The site on this DUF2622 domain-containing protein from Pseudomonadota poses a problem of mixed chemistry. Acidic and basic side chains lie among small nonpolar patches, across helices, a strand and loops. A binder has to cover those patches while satisfying the polar groups it buries. The binder here is a nanobody (VHH).

Target sequence: MANFTVRVELHNASSNDYENLHERMEAADFSRTITTTSGEVYHLPNAEYSYSGNKTIEYVRDLARDTAKRVKPNPAILVTKSDGTRRWSGLDED

Starting nanobody: QVQLVESGGGLVQTGDSLRLSCAASGRGASDLAMGWFRQAPGKERELVAAISAKGRTTYYADFAKGRFTISRDNAKNMLYLRMSSLKPEDTAVYYCAAREPGYLLSRPENYIYWGQGTQVTVSS

This is the structural model for those sequences.
């Protein structure tokens, strides 16, 4: 089981396009939140998502790209596979 | 190639509960979003409920909210629909269906794999 952090940028997009993106990404099992081992839930920064699964980084990138393309053409996608735990500051608790 | 086989349909009385099952097989079955559809005689097939590939997100049609529960068990490649408080209006053939992830769960388009259907009949 691996964790991936995914950043998506849509080009020439409205706030409504980003709301559509968030809904579609959730439907593809990307989350706008992260959960600690103790069960605390935090919101990721805007246009960032978490994905957990036994998948290659290429699979996660392609899923994110194909999902975002349904909203706007030529989305920018960056996927980072965690090498361990992630650390953060300043995130809103859910 | 993914194959879907429904089971658990039958004749029940108004107010009863019934659980439908769908066995999914084939490479990649657990990576698909899934849903239940129904079709009554003389009516169009309609989406009942849908669930994301990992099961994190669900959708229910208005007539199903509060009465039906969709779930899945990816270790067993099973999809379920628990139906409670059944009414004669729920009489239909129920279909298991699957599609690629990333479509809005509330939309009925782009389902590419379908089961043969299982009959549910609810008597007065």
């Amino acid at each position: 089981m691996a964790n991936f952090t995914v950043r998506v940028e849509l080009h020439n997009a409205s706030s409504n396009d980003y709301e559509n993106l968030h809904e579609r990404m959730e439907a593809a099992d990307f989350s706008r939140t992260i959960t600690t081992t103790s069960g605390e839930v935090y919101h990721l920064p805007n246009a960032e998502y978490s994905y957990s699964g036994n998948k290659t980084i290429e699979y996660v990138r392609d899923l994110a790209r194909d999902t975002a393309k349904r909203v706007k053409p030529n989305p920018a996608i960056l996927v980072t596979k965690s090498d361990g735990t992630r650390r953060w500051s300043g995130l809103d608790e859910d | 190639q993914v194959q879907l086989v429904e089971s658990g349909g039958g004749l029940v009385q108004t107010g009863d509960s019934l659980r439908l099952s769908c066995a999914a097989s084939g490479r990649g079955a657990s990576d698909l979003a899934m849903g239940w559809f129904r079709q009554a005689p003389g009516k169009e097939r309609e989406l009942v409920a849908a669930i994301s590939a990992k099961g994190r997100t669900t959708y229910y049609a208005d007539f199903a909210k509060g009465r039906f529960t969709i779930s899945r068990d990816n270790a067993k490649n099973m999809l379920y629909l628990r139906m409670s408080s059944l009414k004669p209006e729920d009489t239909a053939v129920y279909y298991c269906a699957a599609r690629e992830p990333g479509y809005l769960l509330s939309r009925p388009e782009n389902y590419i794999y379908w089961g043969q259907g299982t009959q549910v009949t609810v008597s007065s």

Every structure and binding outcome here comes from computation, with nothing measured. Residues are numbered sequentially along each chain, not by an antibody scheme.

At the start, the binder's CDR1 residue D31 forms a salt bridge with target K55. CDR2 gathers around target E26 and D29, while CDR3 lies against target E23, R24, A27, A28, L63 and R70. Each round makes one change to the best design so far.

## Round 1: T57Y

Against the target, the T57Y variant is predicted to perform worse than the starting design. In CDR2, binder T57 hydrogen-bonds to the backbone of target E26. Tyrosine rests against target E26 and D29 but loses that bond, probably because its hydroxyl sits too far out. T57 stays.

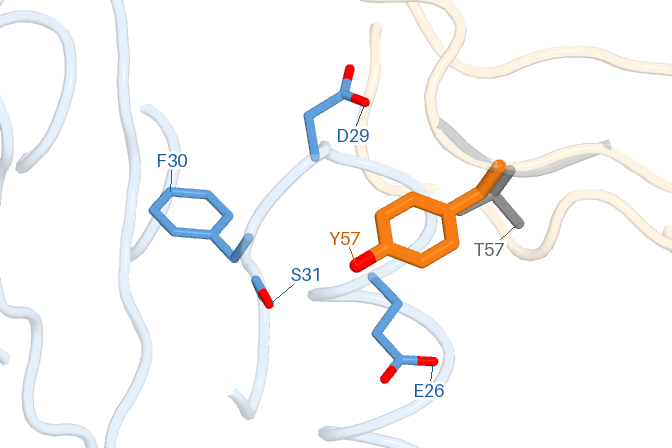
T57Y near target E26 and D29, with the old side chain gray, the new one orange and target residues blue. In every panel, a dashed line is a polar contact in that particular model; the text counts only contacts that most of the models share.

## Round 2: L104F

The binder with L104F is a weaker predicted hit than the best design so far. In CDR3, L104 lies against target E23 and R24, whose side chains offer nonpolar stems beneath their charged tips. Phenylalanine keeps these contacts and reaches target N20, but a flat ring may fit the surface less well. L104 stays.

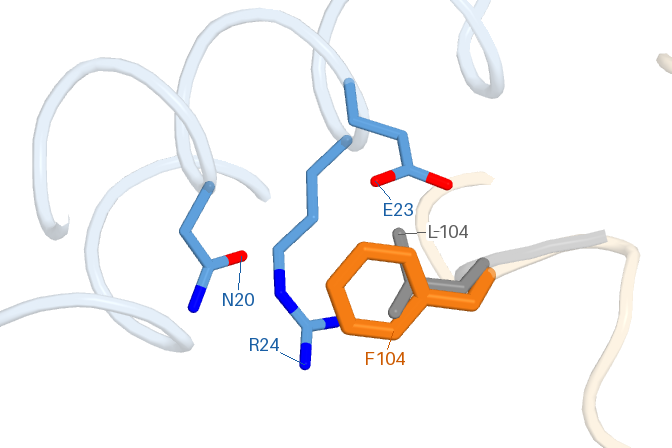
L104F with target N20, E23 and R24.

## Round 3: R56N

Next is R56N, which helps predicted binding. Binder R56, in CDR2, makes a salt bridge with target E26 and a hydrogen bond to target S31. Asparagine gives up both and hydrogen-bonds to target D29. A short amide bonded to a residue that CDR2 already holds may be worth more than a flexible, exposed ion pair. R56N is carried forward.

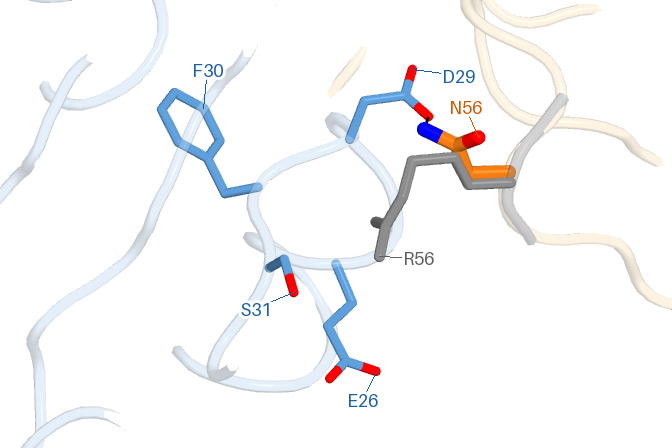
R56N with target E26, D29 and S31.

## Round 4: L105I

If L105I is applied, binding is expected to drop sharply. Binder L105, in CDR3, covers target A27. With isoleucine, the nanobody cannot be placed reliably on the target, so there are no new contacts to read. Branching next to the backbone may disturb the loop or its fit over the small alanine. L105 stays.

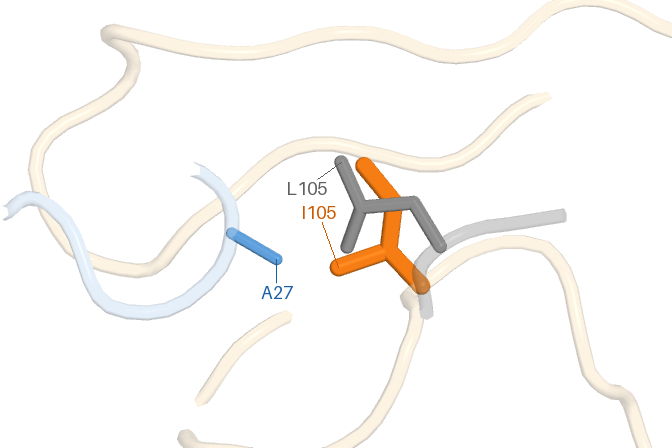
L105I with target A27.

## Round 5: E100D

What E100D does is leave predicted binding about where it was. Binder E100, in CDR3, only grazes target R70, and the shorter aspartate does the same. The charge is preserved and neither side chain is much engaged, which probably explains the indifference. E100 stays.

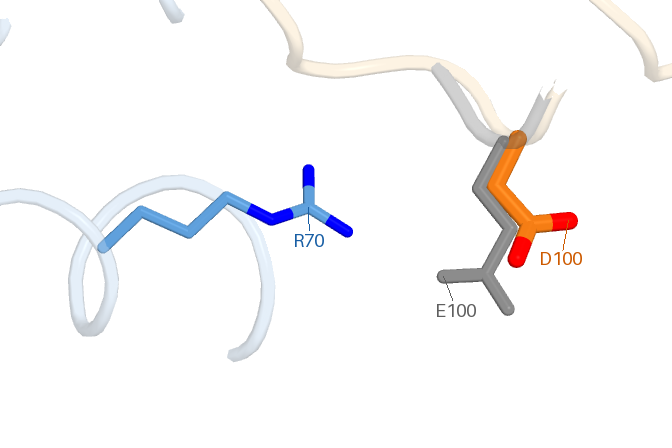
E100D with target R70.

## Round 6: S52Y

S52Y is strongly unfavorable for predicted binding. Binder S52, in CDR2, hydrogen-bonds to target D29, and the tyrosine variant yields no trustworthy model of the complex. A large ring probably has no room where the small hydroxyl meets the carboxylate. The serine stays.

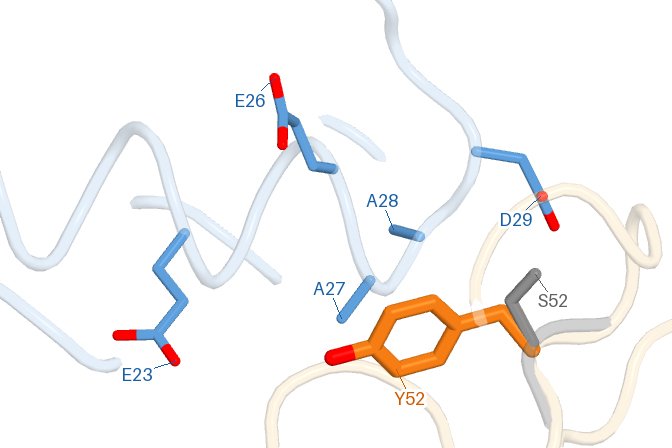
S52Y laid onto the earlier design's pose, with target E26, A27, A28 and D29.

## Round 7: L104Y

The L104Y variant performs worse in the prediction than the best design so far. Tyrosine lies against target E23 and R24, as leucine does, and its hydroxyl gains no hydrogen bond. The contacts alone do not explain the decline, but together with L104F it suggests that an aliphatic shape suits this spot better than a ring. L104 stays.

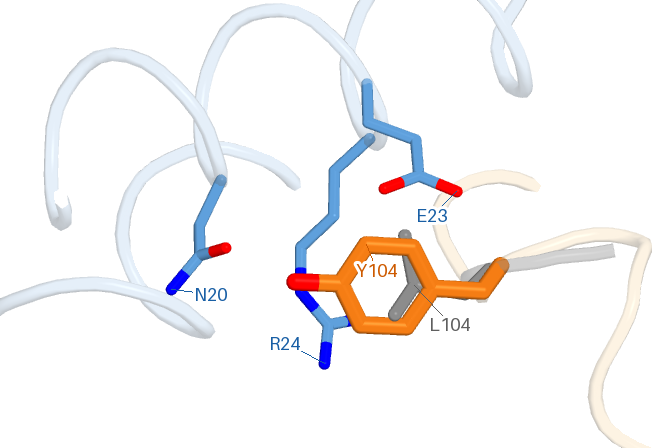
L104Y with target N20, E23 and R24.

## Round 8: T57S

With T57S, the binder is a comparable predicted hit to the best design so far. Serine keeps the hydrogen bond to the backbone of target E26. Set beside T57Y, this suggests that a hydroxyl close to the main chain matters more than threonine's methyl group. With nothing gained, T57 stays.

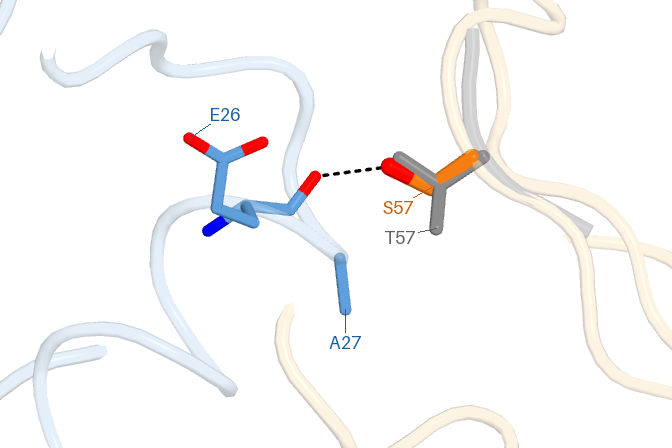
T57S with target E26 and A27.

## Round 9: K54T

Now consider K54T, which hurts predicted binding. In CDR2, K54 lies against target D29 and Y51 and hydrogen-bonds to the backbone of target S52, while its own backbone bonds to D29. Threonine keeps the D29 contacts and adds a side-chain hydrogen bond there, but loses target Y51 and S52. Binder N56 also loses its bond to D29, so the new bond may merely replace an existing one. K54 is kept for now.

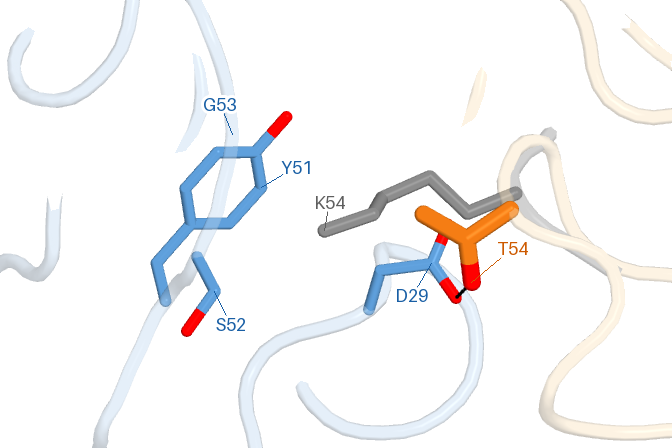
K54T with target D29, Y51 and S52.

## Round 10: K54L

With K54L applied, modelled binding goes up. Leucine keeps the backbone bond to target D29 and the packing against D29 and Y51, and binder T57 now also rests against target E26. The bond to target S52 is gone, so lysine's useful part seems to be its hydrocarbon stem. Leucine offers similar nonpolar reach without a charge to desolvate. K54L joins R56N.

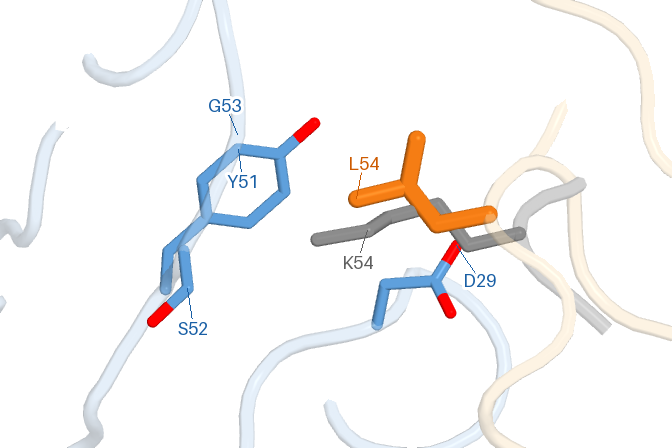
K54L with target D29, Y51 and S52.

## Round 11: Y103Q

The effect of Y103Q is to reduce predicted binding. Binder Y103, in CDR3, lies against target R70, where an aromatic ring can complement arginine's flat, charged end. Glutamine still contacts R70 and adds a hydrogen bond to target R24, but binder P101 loses its backbone bond to R70. The new bond apparently does not make up for these differences. Y103 stays.

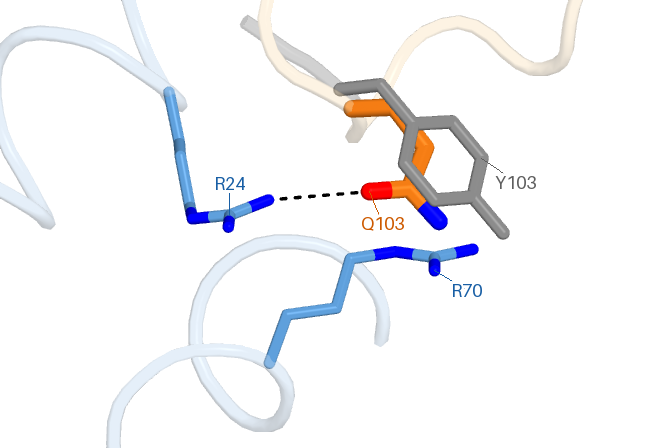
Y103Q with target R24 and R70.

## Round 12: Y103D

Y103D is roughly neutral for predicted binding. Aspartate stays against target R70 and forms salt bridges with it and with target R24. However, the P101 backbone bond to R70 is lost again, and binder R107 comes close to the like-charged R24. Gains and costs plausibly cancel, and Y103 stays.

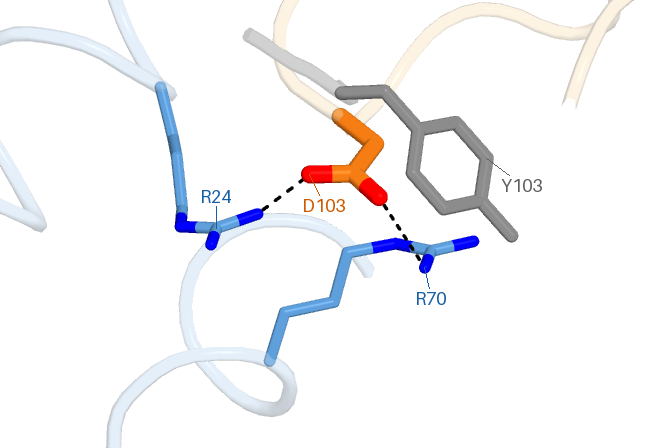
Y103D with target R24 and R70.

## Round 13: L54I

Against the target, the L54I variant is computed to do worse than the best design so far. Isoleucine makes the same contacts with target D29 and Y51, so these do not account for the result. Both isoleucine and threonine branch at the beta carbon, unlike lysine and leucine, and that shape may sit poorly in this loop. L54 stays.

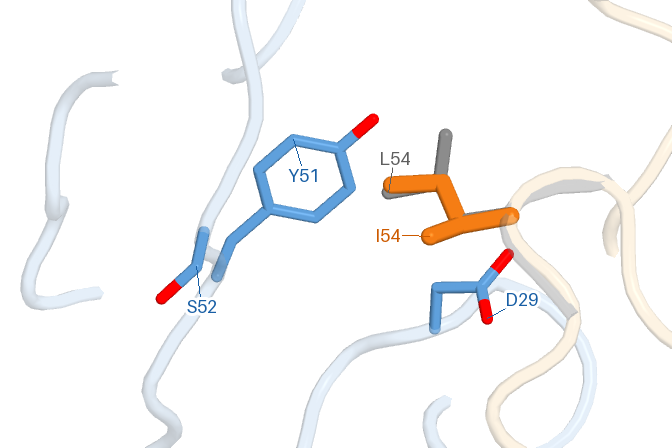
L54I with target D29, Y51 and S52.

## Round 14: Y103L

The binder with Y103L is a weaker predicted hit than the best design so far. Leucine still touches target R70, but binder P101 loses its backbone bond to R70 and binder L105 loses contact with target A27. Every replacement tried for Y103 costs that P101 bond, suggesting that the ring helps position CDR3. Only aspartate seems to compensate, perhaps through its charge. Y103 stays.

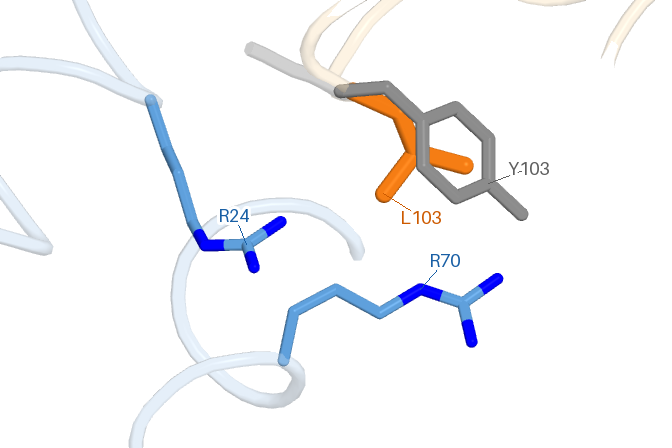
Y103L with target R24 and R70.

## Round 15: G102D

Turning to G102D, this change helps predicted binding. In the best design so far, the backbone of CDR3 residue G102 hydrogen-bonds to target R24. With aspartate, the backbone bonds to target R70 instead, and the new side chain forms a salt bridge with R70 and nestles against target D66 and T67. Binder Y103 gains a hydrogen bond to R70, while P101 loses its own. The tighter hold on R70 appears to outweigh that loss and the nearby like charge of D66. G102D is carried forward.

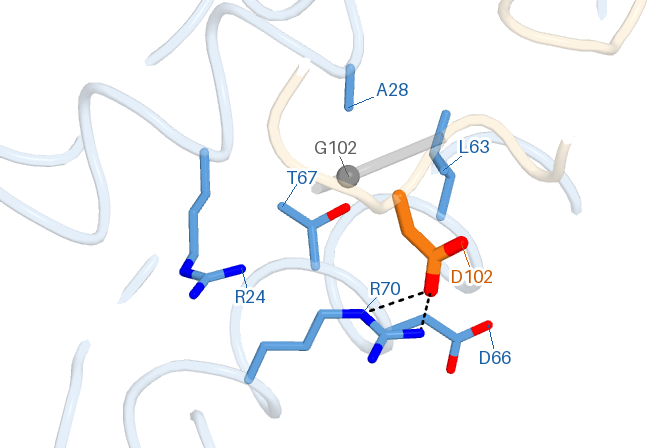
G102D with target R24, D66, T67 and R70.

## Round 16: S52E

If S52E is applied, predicted binding falls steeply. Binder S52 hydrogen-bonds to target D29, and with glutamate no dependable bound arrangement emerges. Glutamate would bring a negative charge toward D29, but neutral tyrosine also fares very badly here, so added bulk and loss of the short hydroxyl are the likelier shared causes. The serine stays.

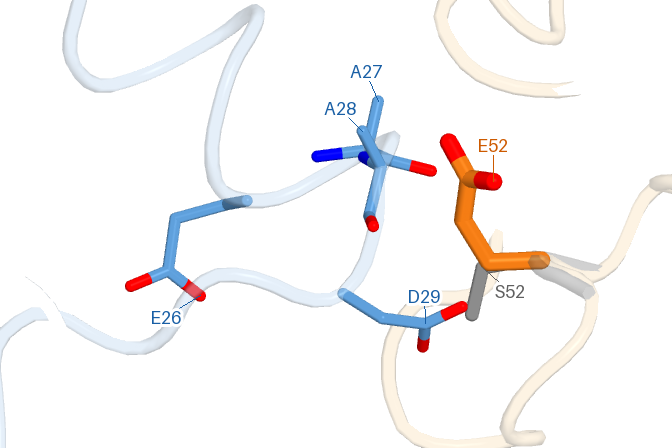
S52E laid onto the earlier design's pose, with target E26, A27, A28 and D29.

## The final design

The best design overall carries K54L+R56N+G102D. It is predicted to bind far better than the start, and its interface is modelled with confidence.

Final nanobody: QVQLVESGGGLVQTGDSLRLSCAASGRGASDLAMGWFRQAPGKERELVAAISALGNTTYYADFAKGRFTISRDNAKNMLYLRMSSLKPEDTAVYYCAAREPDYLLSRPENYIYWGQGTQVTVSS

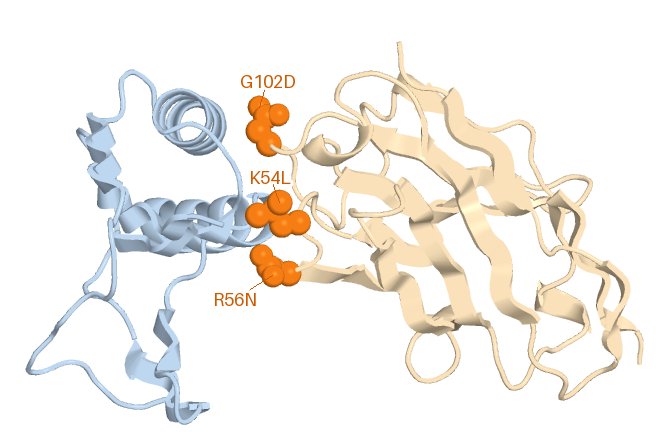
The final complex, with the target pale blue, the binder pale orange and the side chains that differ from the start as orange spheres.

## What this target wants

The predictions favor a CDR2 built around target D29. Binder S52 and N56 supply short polar side chains, supported by backbone bonds from positions 53, 54 and 56. Position 54 does best with leucine reaching target Y51, and position 57 with threonine or serine bonding to the backbone of target E26.

In CDR3, they favor aspartate at 102 and tyrosine at 103 to hold target R70, with aspartate tolerated at 103 when tried alongside G102. Leucine is preferred at 104, against target E23 and R24, and at 105, over target A27. Position 100 accepts either acidic residue. Binder D31 pairs with target K55 and binder P101 covers target L63, though neither is varied here.

The predictions argue most strongly against larger side chains at binder position 52 and isoleucine at 105. They also disfavor rings at 57 and 104, beta branching at 54, and glutamine or leucine at 103. On this surface, an added contact is no assurance of better predicted binding, and side-chain shape appears to count as much as charge.